Side-chain replacements in a nanobody against a bacterial acyl-CoA thioesterase

The target was a bacterial acyl-CoA thioesterase: MEGKKPGESSVESRYLLMPHQANPYGTAFGGVIMAWIDMIASMAAQRHSGKEVVTASIDSLIFKEPIYVGDHVVLKASVNYAGRTSMEVGVRVIREDPYKHEQVTATTSHLTFVALDENKRPTAVAAVLPETADEKRRYENAKLRVQARKEMLRKIK

The starting nanobody, numbered sequentially along its chain, was: QVQLVESGGGSVQAGGSLRLSCVASGDTSKLDYAGWFRQAPGKEREGVAALRIKYGAAYYADSVKGRFTVSLDNAKNTVYLQMNSLKPEDTALYYCAARNPPTSDNRYLPGTAYWGQGTQVTVSA

Folding the sequences together gives this model.
């Protein structure tokens, strides 16, 4: 199975945060942002694997900045690393204030997806072939996260 | 330190119009956001319209876009919701909300939100 570059899985989405997606403070419900993250990440995993995928895990989110009604919310996703049947997808959430032309990373997230065959069993996926320095860094960091997740699961009963 | 009082609710027939008012009092100089929320019987409260005060930019939920207009009269510290082409499903208790932004020291916090007590809108078939 031929390996794939991170760019072959990359996906971008843009949303306008609407009043019904916000709490009384005018900031995005966390659940809305998480649903967008899971959705774009699954698309990146589908593009890499060419298969049906399921979310195996979502890492904790660190919200660095609130997102307000009227902000543009840009999500960028790509597969950082692939195991035999699994993929780690990185998602960057960018808040854009269109009136000030200012952007800031609101949060980053990492998710693990598993590719499924027609019988709903895990199936092999292509390796990720990082090319740029940033892609290689993300690949190596993803390997560390995969190892850390395995170790944590073994330690937590 | 900010108080919000809604008015202008009432009963109308489908296709009718109403204009809600939300008068803000107290230390209003820092408010950067105002919005309208509604809660129908047996349903969760939902945001329907919002205004970024500094920029005069208005945003609407899909269910009301094209029928509702939010606006601000700075001289009266009053936010309006003009509701046209009303439908029975618009029946709800309507709340005004406003926000002071977070201070620069606590930009991770959403700021301070204020609410009114609500005004009832009833739309009959």

All the structures and effects described here came from computation, and none was measured in an experiment.

1. The first trial combined A57R and A113L, and the design was predicted to bind better. In the binder's CDR2, Arg57 lay against the target's Tyr99, as alanine had. In CDR3, Ala113 had touched the target's Tyr25, and the longer leucine reached Pro24 as well. Covering more of these rings may have helped, although the trial could not separate the replacements. Both were carried forward.

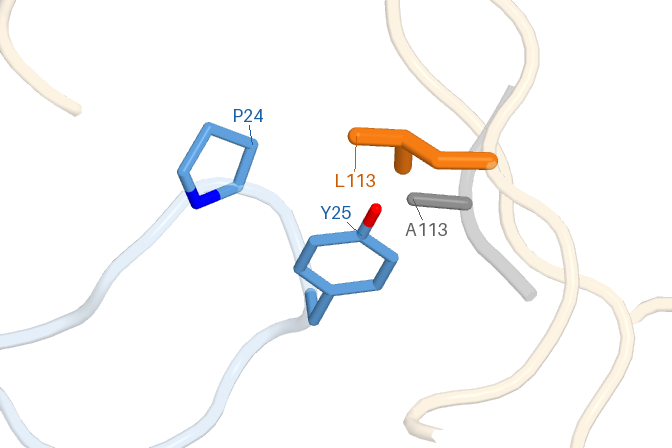
A113L beside the target's Pro24 and Tyr25, with the old side chain in gray, the new one in orange and target residues in blue. Dashes in these pictures mark polar contacts in a single prediction; a bond that most other predictions lack is treated as absent in the text.

2. With R52I and P110V, the design ranked far worse than the best design so far. Arg52, in CDR2, had formed a salt bridge with the target's Asp71 and a hydrogen bond to the backbone of its Val69. Pro110, in CDR3, had rested on the target's Tyr25. The variant could not be placed reliably on the target. Isoleucine can supply neither of arginine's polar interactions, but either replacement could have been responsible.

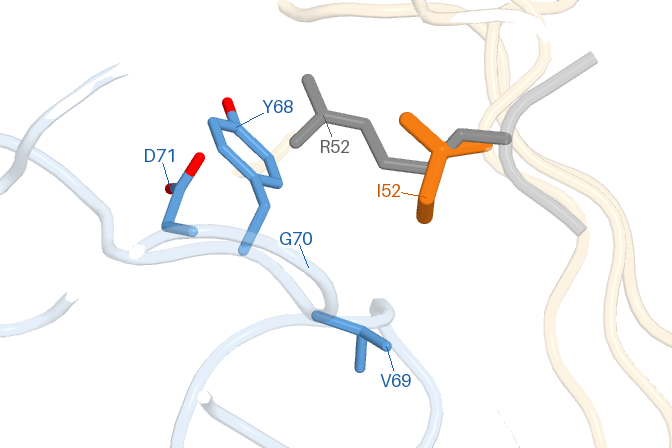
R52I near the target's Val69, Gly70 and Asp71.

3. Next came R52Y alone, which was predicted to bind far worse. No dependable model of the complex emerged. Tyrosine can donate a hydrogen bond, but it offers no positive charge to the target's Asp71, so a large polar side chain was apparently not enough here.

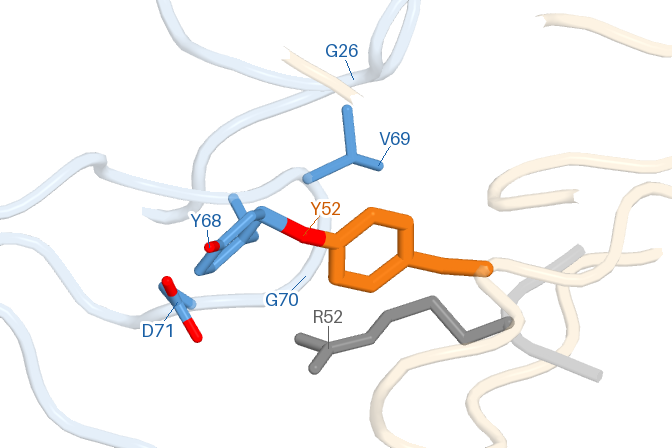
R52Y with the target's Gly26 and the stretch from Tyr68 to Asp71.

4. The pair R57A and P110D ranked about the same as the best design so far and was not kept. Ala57 still met the target's Tyr99, and Asp110 still met its Tyr25. Nearby, the binder's Arg52 gained a salt bridge to the target's Asp97, while the binder's Tyr55 lost its hydrogen bond to that residue. Both replaced positions seemed tolerant, unless opposing effects had cancelled.

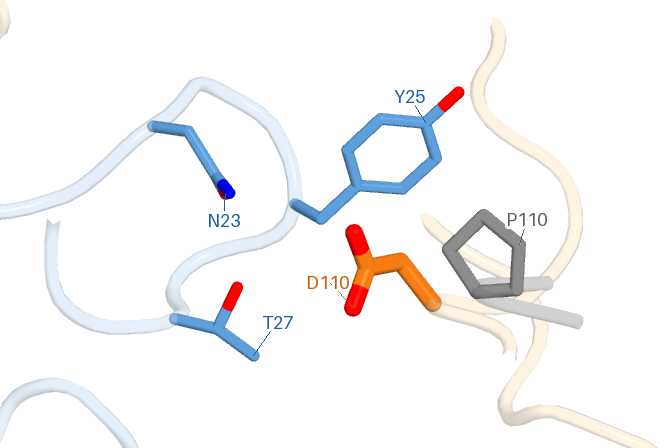
P110D beside the target's Asn23, Tyr25 and Thr27.

5. Making R52M and R57M together gave a design that ranked far worse. Methionine is long and flexible like arginine, but it is uncharged. It might have preserved the contact of position 57 with the target's Tyr99, but could not have kept the salt bridge from position 52 to the target's Asp71. With no trustworthy bound structure, that explanation remained an inference.

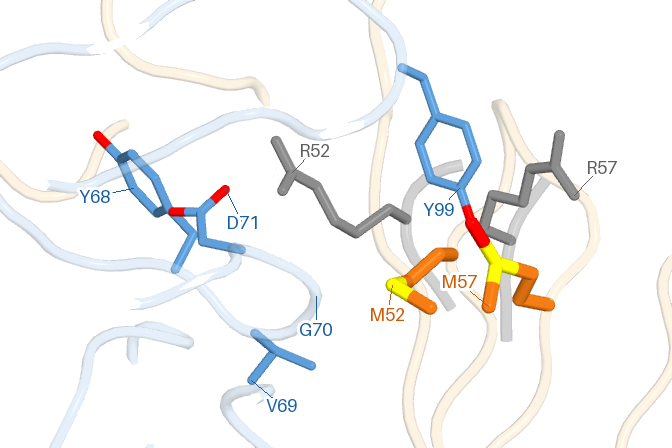
R52M and R57M with the target's Val69, Asp71 and Tyr99.

6. The replacements Y59H and R99I were together predicted to bind far worse. Tyr59, in CDR2, had covered the target's Pro19, Val69 and Gly70. The binder's Arg99, in CDR3, had lain along the target's Tyr25 and hydrogen-bonded to its backbone. A smaller ring and a lost hydrogen-bond donor could each have been costly, but the variant's placement was too uncertain to tell.

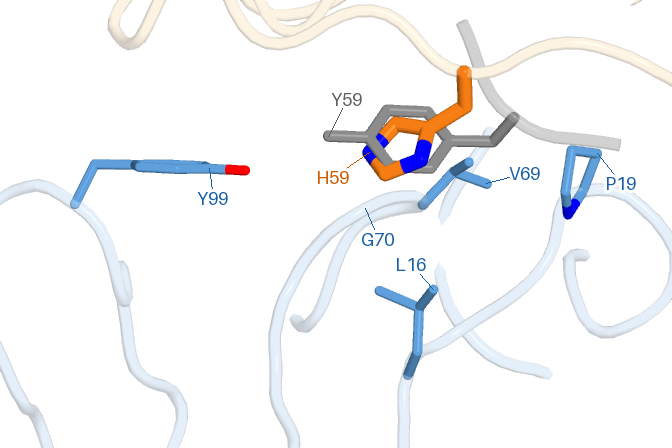
Y59H among the target's Leu16, Pro19, Val69, Gly70 and Tyr99.

7. In CDR1, Y33K ranked far worse. Tyr33 had sat against the target's Tyr25 and Gly26, and the lysine variant found no convincing fit. Glycine leaves the backbone exposed, and a flat ring probably suited that surface better than a flexible, charged chain.

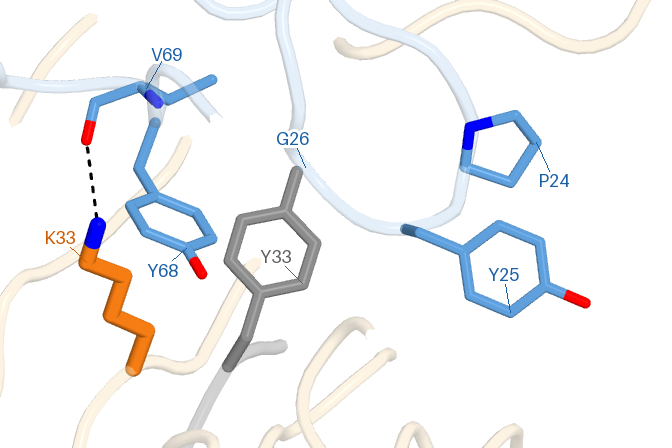
Y33K facing the target's Tyr25, Gly26 and Val69.

8. In CDR3, N100E with P110S was predicted to bind better. Binder position 100 made no lasting contact with the target as either asparagine or glutamate, and Ser110 touched the target's Tyr25 as proline had. Elsewhere, the binder's Asp62 now met the target's Met18, and the binder's Arg107 met the target's Lys64. The contacts at the replaced positions did not explain the gain, though the loop may have settled differently. Both replacements joined the best design so far.

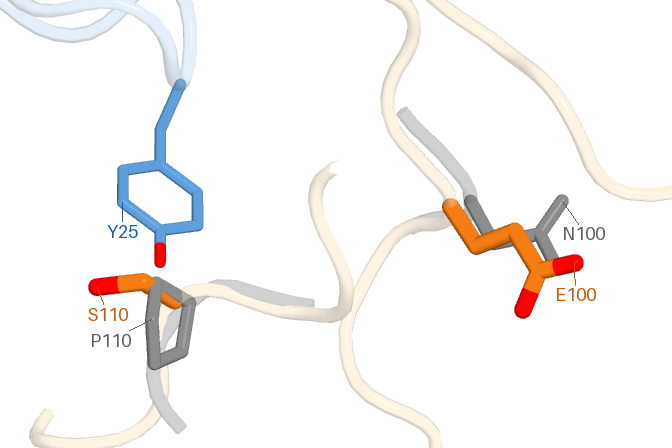
P110S and N100E, shown with the target's Tyr25.

9. Against that design, Y33L ranked worse. Tyrosine had contacted the target's Tyr25, Gly26 and Val69, whereas leucine only grazed Tyr25 and Gly26. The binder's Asp62 also lost touch with the target's Met18. A hydrophobic side chain without the ring's reach seemed unable to fill this space.

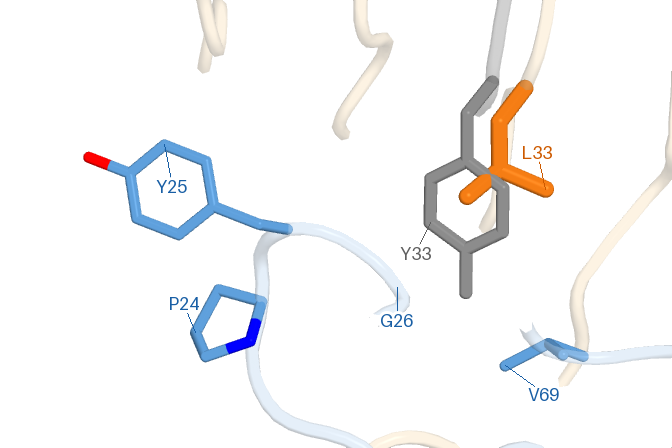
Y33L beside the target's Pro24, Tyr25, Gly26 and Val69.

10. The reversion L113A was predicted to bind far worse. Alanine stayed on the target's Tyr25 but no longer reached Pro24. Other binder contacts with the target's Met18, Pro19 and Lys64 disappeared, and a salt bridge gained between the binder's Arg107 and the target's Glu65 did not compensate. This trial isolated the value of Leu113, whose nonpolar bulk may have steadied the wider interface.

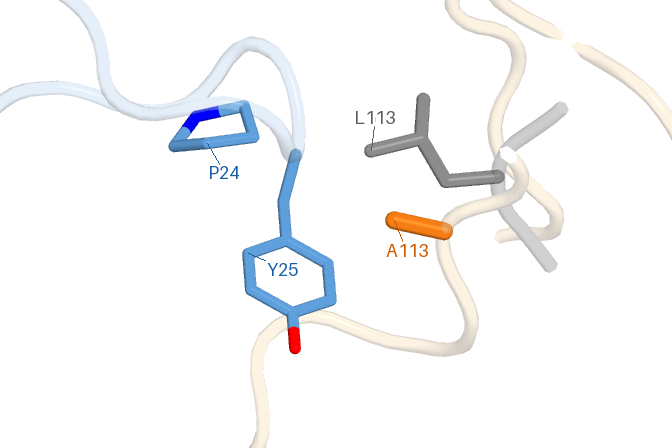
L113A next to the target's Pro24 and Tyr25.

11. With Y33H, the design ranked far worse. Histidine kept an aromatic ring, yet gave no reliable complex. Its ring is smaller and more polar, and probably could not stand in for tyrosine across the target's Tyr25, Gly26 and Val69.

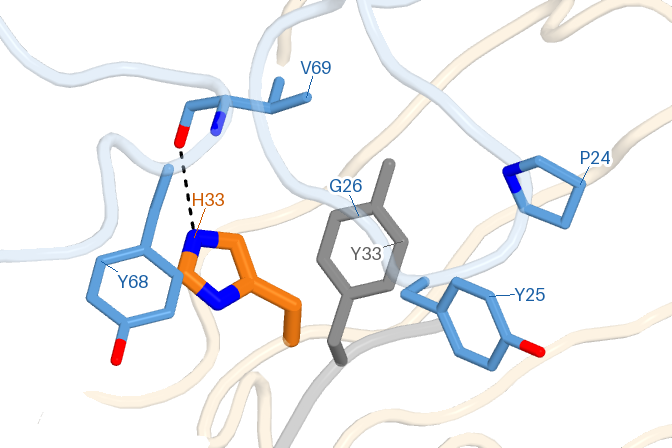
Y33H near the target's Tyr25, Gly26, Tyr68 and Val69.

12. On its own, R52M was predicted to bind far worse. The bound arrangement was again uncertain, this time with the binder's Arg57 intact. As with tyrosine at position 52, the likely cause was the loss of arginine's charged tip, which had engaged both the target's Asp71 and the backbone of its Val69.

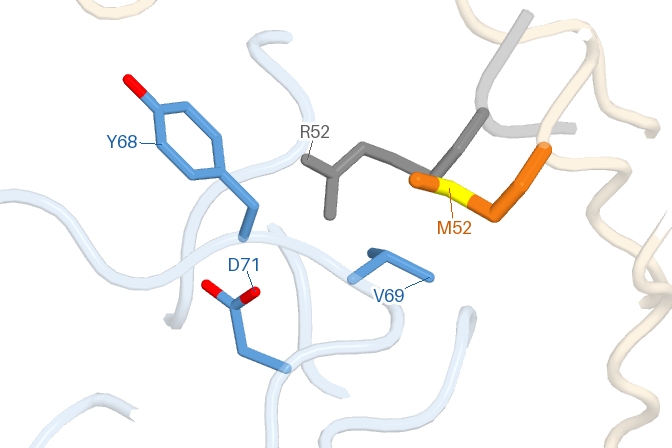
R52M with the target's Tyr68, Val69 and Asp71.

13. The replacement R57I ranked worse. Isoleucine still leaned on the target's Tyr99, so that contact did not account for the result. Elsewhere, the binder's Lys54 came close to the target's Lys100, and the binder's Asp62 left the target's Met18. Repulsion between the lysines and the lost contact may have outweighed gains such as a hydrogen bond from the binder's Tyr59 to the target's Tyr99.

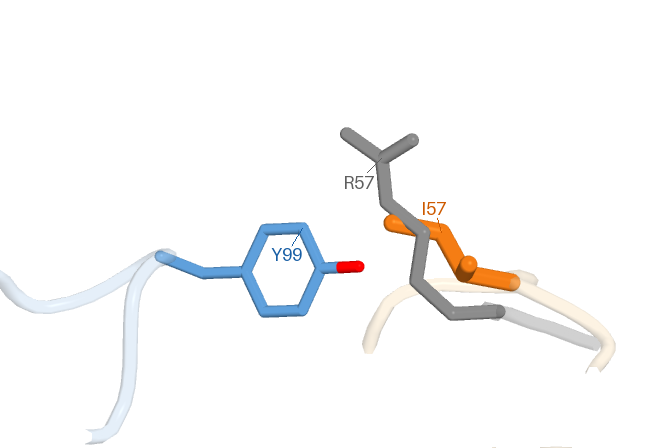
R57I against the target's Tyr99.

14. Combining Y33G with R57Y produced a design that ranked far worse. Its position on the target could not be established. Glycine removed the side chain that had spanned the target's Tyr25, Gly26 and Val69, a plausible cause given the other trials at position 33. The effect of Tyr57 itself remained unknown.

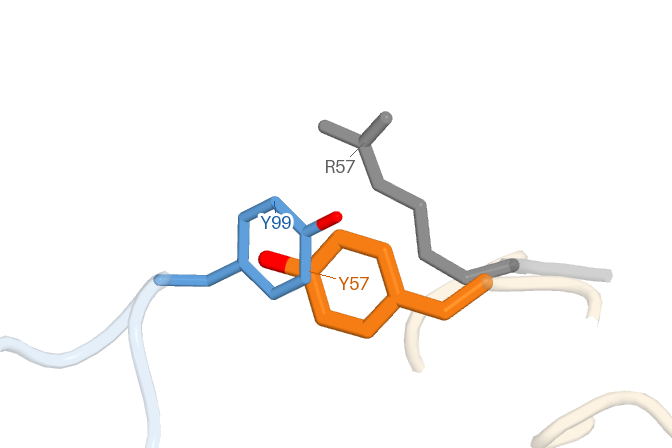
R57Y beside the target's Tyr99, with the variant laid onto the earlier design's pose.

15. In CDR2, Y55R was predicted to bind better. Tyr55 had hydrogen-bonded to the target's Asp97 and rested against that residue and Lys100. Arg55 instead formed salt bridges with the target's Asp71 and Asp97, hydrogen-bonded to the backbone of its Gly70 and lay against its Tyr99. A long, positively charged side chain appeared well matched to this acidic patch, and the replacement was kept.

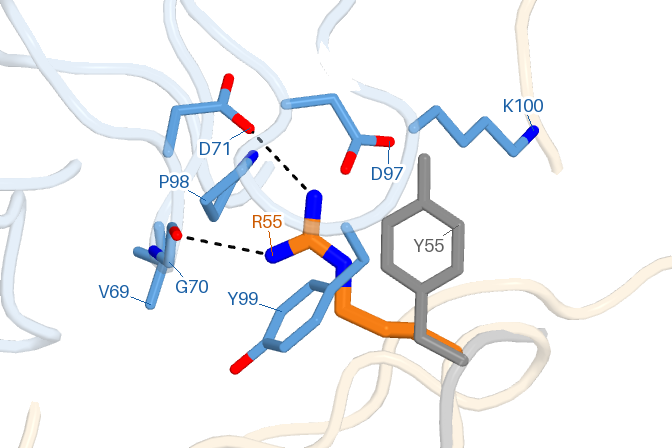
Y55R among the target's Gly70, Asp71, Asp97, Tyr99 and Lys100.

The best design overall carried Y55R, A57R, N100E, P110S and A113L. It ranked far better than the starting nanobody, and its interface was predicted with confidence.

Its sequence was: QVQLVESGGGSVQAGGSLRLSCVASGDTSKLDYAGWFRQAPGKEREGVAALRIKRGRAYYADSVKGRFTVSLDNAKNTVYLQMNSLKPEDTALYYCAAREPPTSDNRYLSGTLYWGQGTQVTVSA

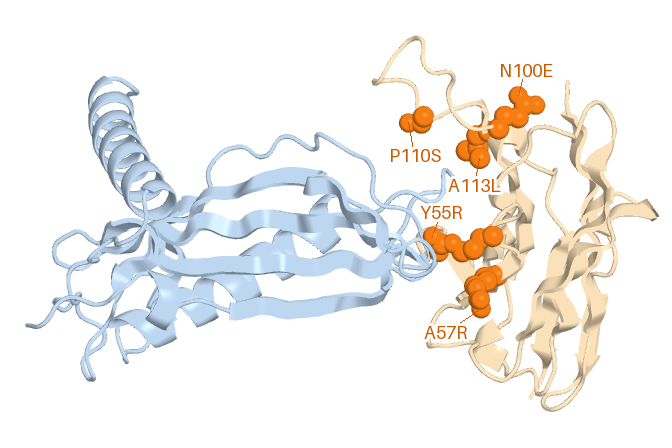
The whole final complex, with the target in pale blue, the binder in pale orange and the side chains that differ from the start as orange spheres.

So what did this target want from a binder? At its acidic patch, the predictions favored arginine at binder positions 52 and 55, pairing with the target's Asp71 and, from position 55, Asp97, while bonding to the nearby backbone. Around the target's loop from Pro24 to Gly26, they favored broad side chains, with tyrosine at binder position 33 and leucine at 113. The binder's Phe37, Arg99 and Trp115 also lined that loop, and its Tyr59 covered the target's Pro19, Val69 and Gly70, though none of these was tested alone.

Binder positions 57 and 110 seemed more adaptable, although arginine ranked above isoleucine at 57, and Ser110 was favored only as tested, together with Glu100. What the predictions argued against was an uncharged residue at binder position 52, a smaller or nonaromatic side chain at 33, and trimming 113 back to alanine.